Researcher: The target is a bacterial toxin of the RelE/ParE family, from a type II toxin-antitoxin system. The site is a largely helical face with an adjoining strand.

The target sequence is MAYKIEWDIRAYRELKEINNKDAVRILNAVNKLYKQPYVSGEPLEGKFKGKYRMRVGDYRVIYWVKEDEKTVYIISVGHRKDIYR

The starting nanobody, numbered sequentially along its chain, is QVQLVESGGGLVQAGDSLRLACAASGITVSRSTIGWFRQAPGKEREYIARIIWFLDLTYYADSVKGRYTISRDNAKNTAYLQMNSLKPEDTANYYCAAHRGLYIGDDEDFFDYWGQGTQVTVSS

A model of the two together, with the target as the first chain:
């Protein structure tokens, strides 16, 4: 019961701007989304309703789960202060 | 249609080196995670190495660490496994496998495409 993970091009670019050590930590955490996307993060409210946030140290991963496609879309990755802009 | 074709296997003596190649078509090595696995007779298939296109991250199973080196040549759409200091216990059928995208784990269930394997036999 595994999901696919797709990265929005913006999220890829954001990951590349993060130092290598932290980028690897984020990628290791994202591995949890292949099997457990609903419990690995927390649902967001308001205008971001329907999206999820996963915390990795000072970083946040914003993602969307399309259950019909069994796909997790990584929308953005960034430092907690920057991710909501 | 994705195809992975391993080559470079054979019969060698203990202590020898061998380089395996995994030529890919229908999938781009430069945007994929490539793994090598092996299966000895009567044993379960075991993970041995992987290379992730992001930052060219490489990982190795403890059983081969320090002796094997995974690499890739994006122009040839090919991954390689350099095997040094071979031992009789390295005798196995060696498979390359691929995940289209950015998977950095070693669970074979996330490798969607598999080659047919190439036999490596190490005599004492």
């Amino acid at each position: 019961m595994a999901y696919k993970i797709e990265w929005d091009i913006r999220a890829y670019r954001e990951l590349k701007e993060i130092n290598n050590k932290d980028a690897v930590r984020i990628l290791n955490a994202v591995n949890k989304l292949y099997k457990q996307p609903y419990v690995s993060g927390e649902p967001l409210e308001g205008k971001f309703k329907g999206k999820y946030r996963m915390r990795v140290g000072d970083y946040r991963v914003i993602y969307w789960v399309k259950e019909d496609e069994k796909t997790v879309y990584i929308i953005s990755v960034g430092h907690r202060k920057d991710i909501y802009r | 249609q994705v195809q992975l074709v391993e080559s470079g296997g054979g019969l060698v003596q203990a202590g020898d080196s061998l380089r395996l190649a995994c030529a890919a078509s229908g999938i781009t090595v430069s945007r994929s995670t490539i793994g090598w696995f092996r299966q000895a007779p009567g044993k379960e298939r075991e993970y041995i190495a992987r290379i992730i296109w992001f930052l060219d991250l490489t990982y190795y199973a403890d059983s081969v660490k320090g002796r094997y080196t995974i690499s890739r040549d994006n122009a040839k759409n090919t991954a390689y496994l350099q095997m040094n200091s071979l031992k009789p216990e390295d005798t196995a059928n060696y498979y390359c496998a691929a995940h289209r995208g950015l998977y950095i784990g070693d669970d074979e269930d996330f490798f969607d495409y598999w080659g047919q394997g190439t036999q490596v036999t190490v005599s004492s």

Modeller: Every structure and outcome here comes from computational prediction, with no binding measurements behind it.

Researcher: We begin with D107W and F110V in the binder's CDR3 loop. Asp107 forms a salt bridge with target Lys35, and Phe110 rests on target Ala2, Tyr34 and Lys35. Would the pair be a predicted gain or loss for binding?

Modeller: A predicted loss, so the starting design remains the incumbent, our best so far. The variant has no reliable placement. Giving up both a salt bridge and a broad ring may cost too much.

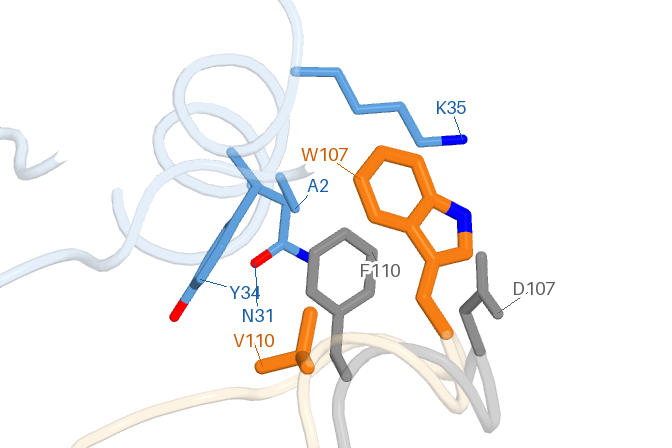
F110V and D107W near target Ala2, Tyr34 and Lys35, with old side chains gray, new ones orange and target residues blue. Here and below, any dashes link polar atoms that lie close in one sampled model; the text goes by what most predictions agree on, which may be fewer bonds.

Researcher: Binder Tyr103 lies against target Asn31 and Tyr34. If the incumbent acquires Y103F, which way does modelled binding move?

Modeller: Downward, most likely, and the docking becomes uncertain. Only a hydroxyl is removed, which suggests it matters, although the packing contacts don't show why.

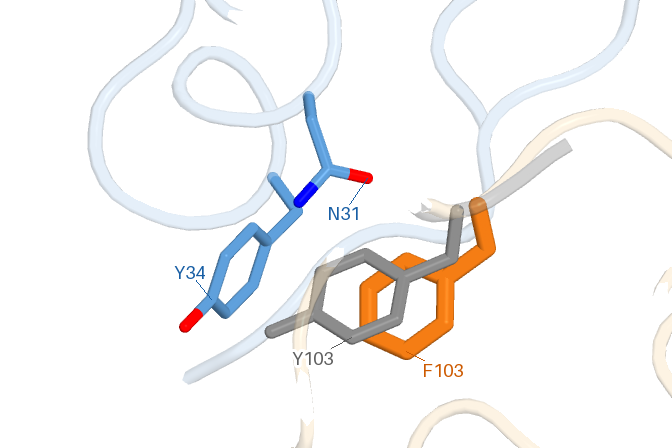
Y103F beside target Asn31 and Tyr34.

Researcher: Binder Gly105 just grazes target Asn31. Is the prediction weaker or stronger with G105L?

Modeller: Weaker, with no dependable pose. Glycine may allow a loop shape or close approach that leucine cannot.

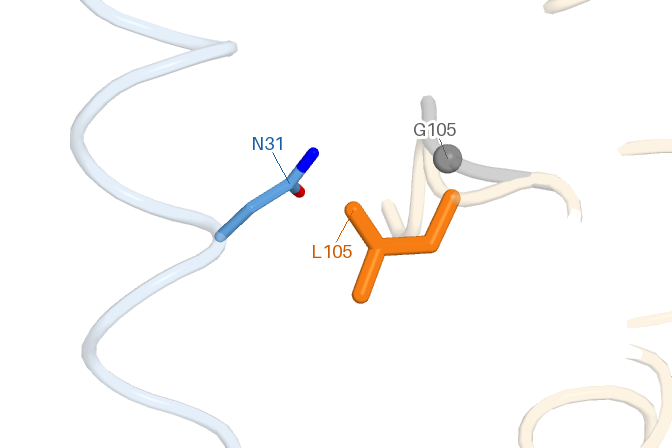
G105L near target Asn31, with the variant laid onto the earlier pose.

Researcher: F110I replaces the binder ring that covers target Ala2, Tyr34 and Lys35. How does it compare with the incumbent?

Modeller: It is predicted to bind more weakly, and its position is unresolved. In this version of the loop, a branched side chain may cover that patch less well than a flat ring.

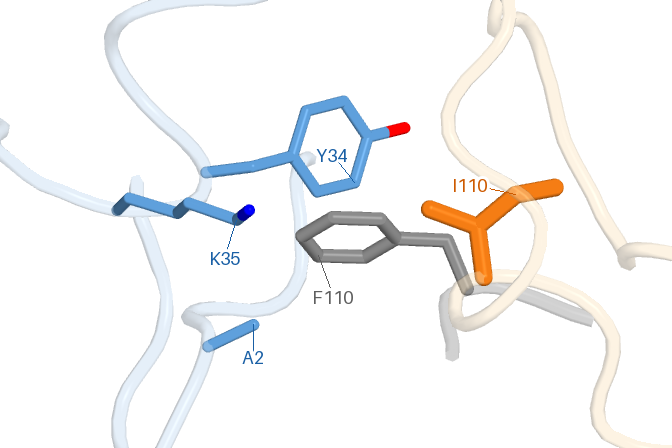
F110I beside target Ala2, Tyr34 and Lys35.

Researcher: Next come F54M and I104V. In CDR2, Phe54 contacts target Leu15, Lys16, Ala23 and Leu27, while CDR3's Ile104 meets target Leu27 and Asn28. A gain or a loss?

Modeller: Neither, by prediction, so the incumbent stays. Binder Val104 keeps both contacts, Met54 shifts to target Tyr12, and binder Leu55 moves onto target Leu15 and Lys16. The salt bridge to target Lys35 goes, so gains and losses may cancel.

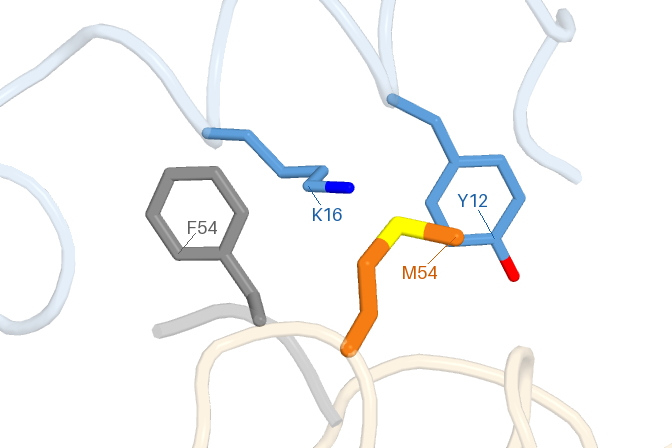
F54M near target Tyr12 and Lys16, with the old binder laid onto the new pose.

Researcher: Suppose CDR2 acquires W53L, F54W and L57G. Its Trp53 touches target Tyr12, Phe54 the patch around target Leu15, and Leu57 target Val24. Where does binding go?

Modeller: Downward in the prediction, with no convincing arrangement. Shrinking two side chains while enlarging another could spoil the fit, but no single change can be blamed.

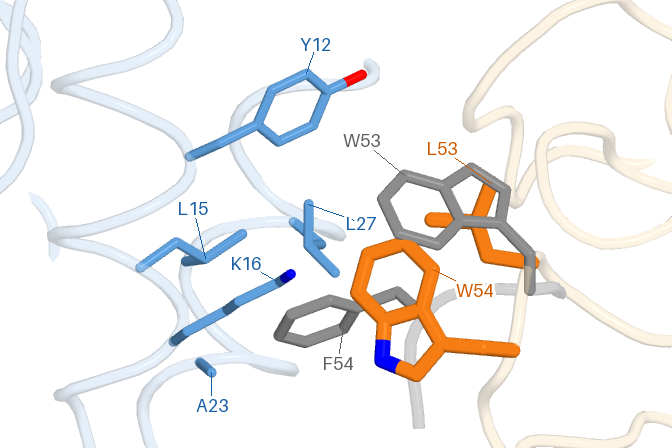
F54W and W53L near target Tyr12, Leu15 and Leu27, with the variant laid onto the earlier pose.

Researcher: Now L102P joins D107W and F110V. Binder Leu102 sits on target Trp7 and Leu27, while the other two positions engage the patch around target Lys35. Weaker or stronger?

Modeller: Far stronger, as modelled, and this becomes the incumbent. Binder Pro102 keeps both contacts and adds target Leu15. Binder Trp107 covers target Tyr34 and Lys35, and Val110 meets that same tyrosine. Binder Arg31 and Phe54 take over from Trp53 against target Tyr12.

Without proline, the other two changes lose in the first round, so it makes the difference in this combination. Its ring restricts the backbone and may hold CDR3 in a shape that suits the tryptophan. Its effect alone is unknown.

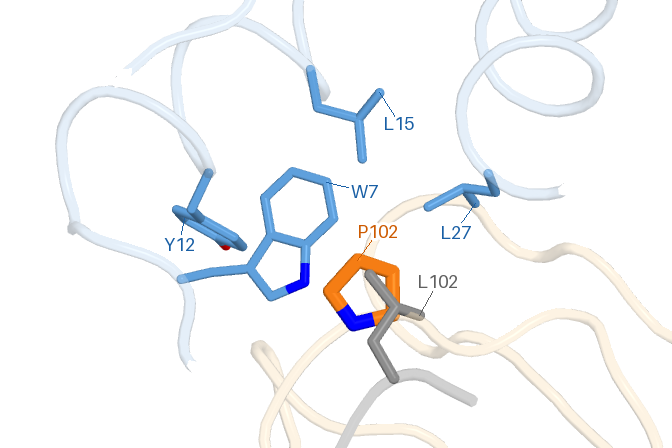
L102P among target Trp7, Tyr12, Leu15 and Leu27.

Researcher: Consider R31K, D109N and V110R. CDR1's Arg31 leans on target Ile9 and Tyr12. In CDR3, Asp109 brushes target Met1 and Val110 touches target Tyr34. How does this variant compare?

Modeller: It is expected to bind far more weakly, and finds no trustworthy pose. Removing an acid and adding arginine near the target's lysines may cause repulsion, though the changes aren't separated.

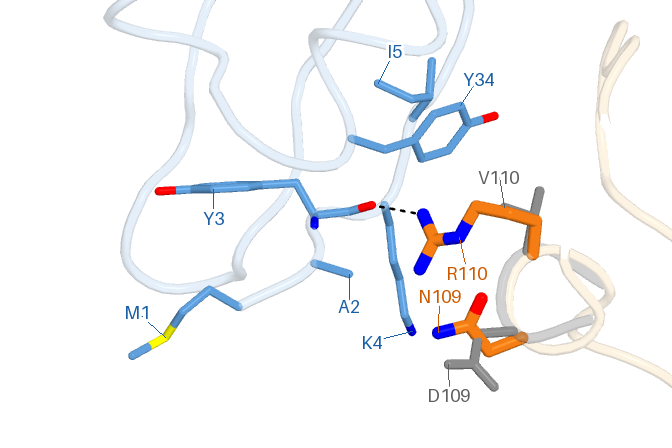
V110R and D109N near target Met1, Lys4 and Tyr34.

Researcher: Binder Phe54 now contacts target Tyr12, Leu15 and Lys16, and binder Leu57 contacts target Asn20. Would F54I with L57F be a gain or a loss?

Modeller: A large predicted loss. Ile54 retains only target Tyr12, and Phe57 scarcely reaches target Val24. Thinner CDR2 packing probably outweighs additions elsewhere, including a backbone hydrogen bond from binder Leu55 to target Asn20.

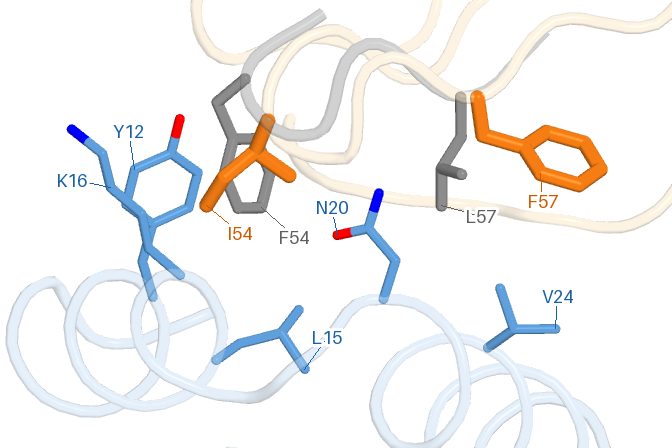
F54I and L57F near target Tyr12, Leu15, Lys16, Asn20 and Val24.

Researcher: Take L55R, D109F and V110Y. Binder Leu55 skims target Leu15, Lys16, Asn20, Ala23 and Leu27, while binder Asp109 grazes target Met1 and Val110 meets target Tyr34. Which way would binding move?

Modeller: Sharply downward, the prediction says, leaving the contacts uncertain. Arginine may sit badly on a partly hydrophobic patch beside a lysine, or the new rings may crowd CDR3.

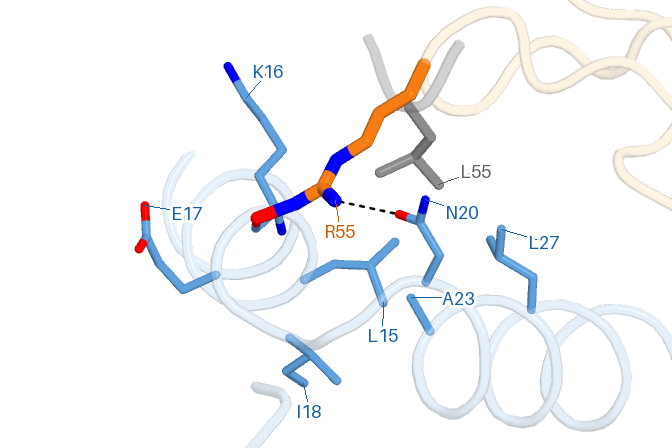
L55R near target Leu15, Lys16, Asn20, Ala23 and Leu27.

Researcher: What about I52N, Y103V and G105T? Binder Ile52 and Gly105 lightly touch target Leu27 and Asn31 respectively, and binder Tyr103 rests on target Asn31 and Tyr34. Weaker or stronger?

Modeller: Much weaker by prediction, with no settled placement. That fits the earlier losses at binder positions 103 and 105, though each change's share is unknown.

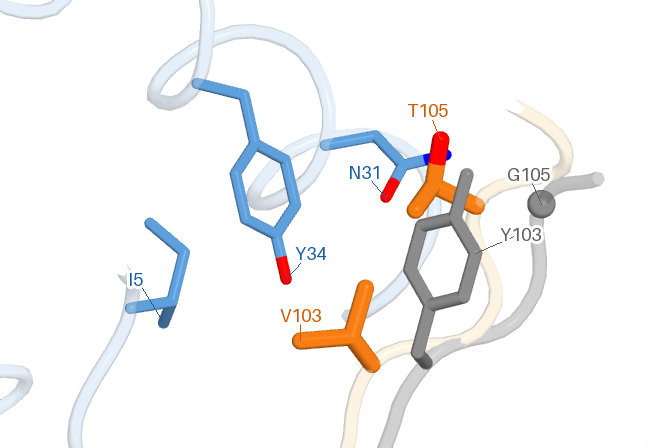
Y103V and G105T near target Ile5, Asn31 and Tyr34.

Researcher: L57V shortens the binder leucine lying against target Asn20. Describe its binding relative to the incumbent.

Modeller: It is computed to bind far more weakly. Val57 only brushes target Val24, while binder Leu55 gains a backbone hydrogen bond to target Asn20 and contact with target Ala23. Leucine's extra reach seems to matter more than those additions.

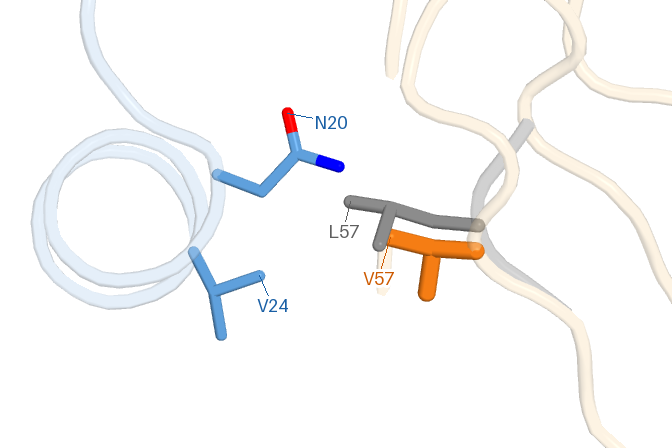
L57V beside target Asn20 and Val24.

Researcher: Binder Asp112 is in marginal contact with target Lys4. Is D112E a gain or a loss?

Modeller: A modelled loss. Glu112 makes no lasting contact with the target. The charge is unchanged, so the longer side chain may position it less well.

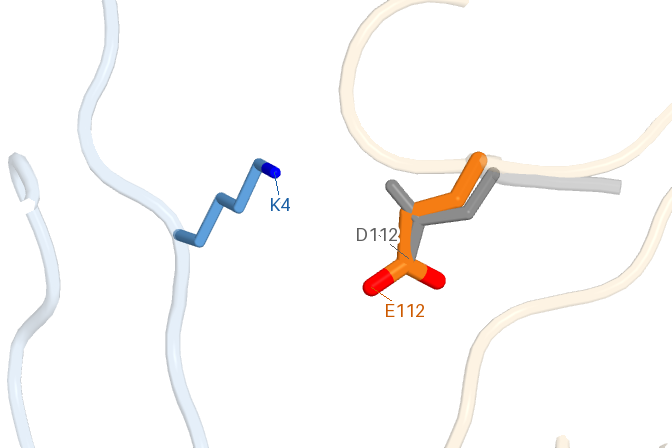
D112E near target Lys4.

Researcher: Binder Ile104 now touches target Val24, Leu27 and Asn28. If the incumbent acquires I104V alone, where does predicted binding move?

Modeller: Upward, most likely, and the change is kept. Val104 holds target Leu27 and Asn28 and adds a backbone hydrogen bond to target Asn31, perhaps because a smaller side chain lets the loop approach. It brings no net gain alongside F54M in the starting design, so the benefit may depend on context.

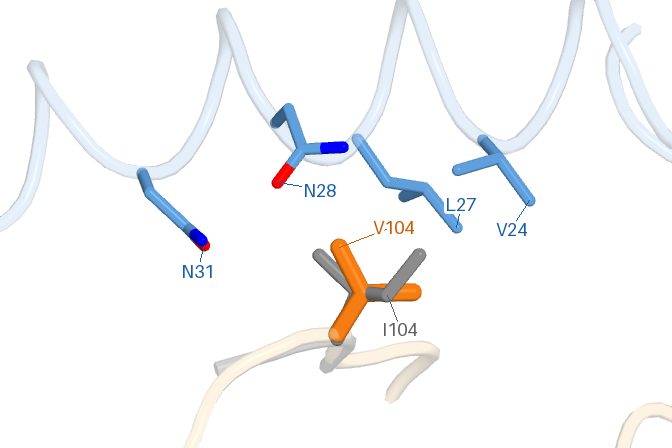
I104V among target Val24, Leu27, Asn28 and Asn31.

Researcher: Next are L55F, Y103R and V104T. Binder Leu55 skims the patch around target Leu15, Tyr103 lies on target Asn31 and Tyr34, and Val104 has the contacts just described. Weaker or stronger?

Modeller: Far weaker, as predicted, with no reliable docking. Putting more polar side chains in place of the tyrosine and valine may disrupt packing, but the added phenylalanine could also contribute.

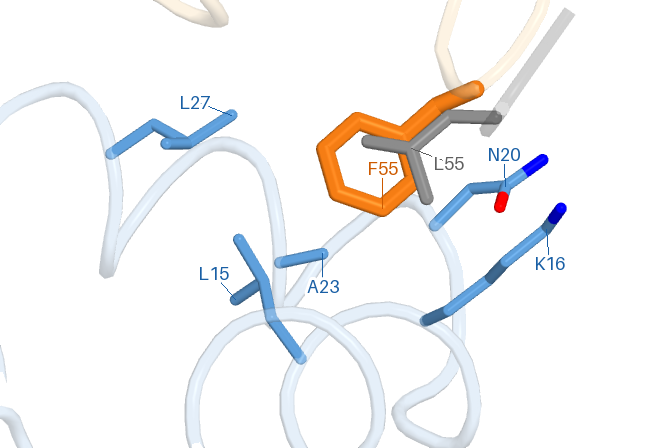
L55F near target Leu15, Lys16, Asn20, Ala23 and Leu27.

Researcher: Binder Val29 has no persistent target contact, and binder His99 hydrogen-bonds to target Tyr34. How does the variant with V29S and H99I compare?

Modeller: It is predicted to bind more tightly and becomes the incumbent. Ser29 also lacks a steady contact, and Ile99 merely grazes target Tyr34. Binder Leu55 settles against target Lys16, while binder Arg31 leaves target Ile9. These contacts don't explain the gain, and neither change can be credited alone.

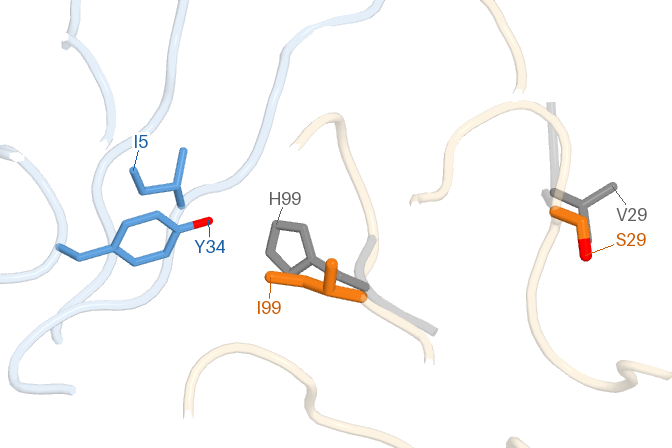
H99I and V29S, shown with target Ile5 and Tyr34.

Researcher: Binder Pro102 nestles among target Trp7, Tyr12, Leu15 and Leu27, and binder Tyr103 meets target Asn31 and Tyr34. Would P102R with Y103R be a gain or a loss?

Modeller: A large expected loss, with no credible pose. Two long, charged side chains probably suit this largely hydrophobic surface poorly, and proline's backbone restraint is gone too.

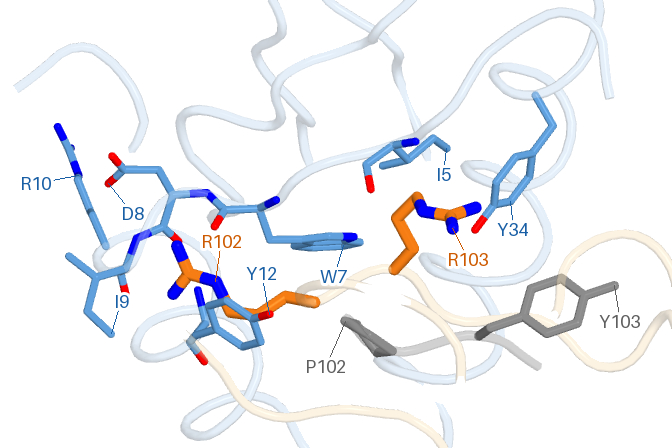
P102R and Y103R near target Trp7, Tyr12 and Tyr34, with the variant laid onto the earlier pose.

Researcher: Which design comes out best overall?

Modeller: The one carrying V29S, H99I, L102P, I104V, D107W and F110V. It is predicted to bind far better than the start, with a confidently modelled interface.

Its sequence is QVQLVESGGGLVQAGDSLRLACAASGITSSRSTIGWFRQAPGKEREYIARIIWFLDLTYYADSVKGRYTISRDNAKNTAYLQMNSLKPEDTANYYCAAIRGPYVGDWEDVFDYWGQGTQVTVSS

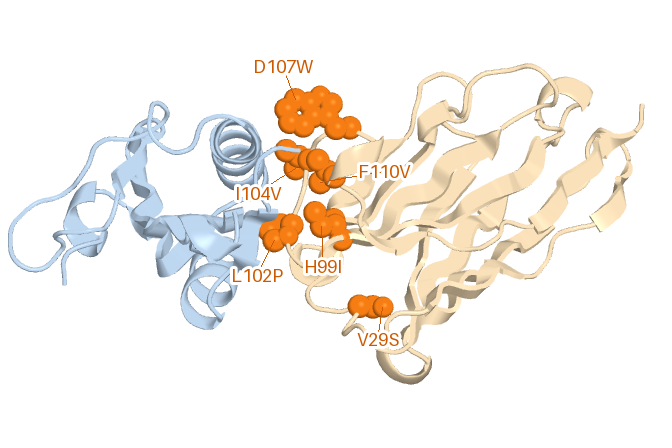
The final complex, with the target pale blue, the binder pale orange and side chains that differ from the start as orange spheres.

Researcher: So what does this target want from a binder?

Modeller: The predictions favor a closely packed CDR3. Its Pro102 sits among target Trp7, Tyr12, Leu15 and Leu27, and its compact Val104 meets target Leu27 and Asn28. Binder Tyr103, hydroxyl included, lies on target Asn31 and Tyr34, with glycine preferred at 105. Given the proline, a large aromatic at 107 and a small hydrophobe at 110 suit the patch around target Met1 and Tyr34. At the edge, the binder's short, acidic Asp112 forms a salt bridge with target Lys4.

In CDR2, the predictions favor hydrophobic side chains with enough reach: Phe54 against target Tyr12 and Lys16, Leu55 against target Leu15 and Lys16, and Leu57 against target Asn20 and Val24. CDR1's Arg31 also engages target Tyr12.

They argue against shortening binder Leu57, lengthening Asp112, enlarging Gly105 or replacing Tyr103. Every variant that introduces arginine into this interface also fares much worse, though always with several changes at once.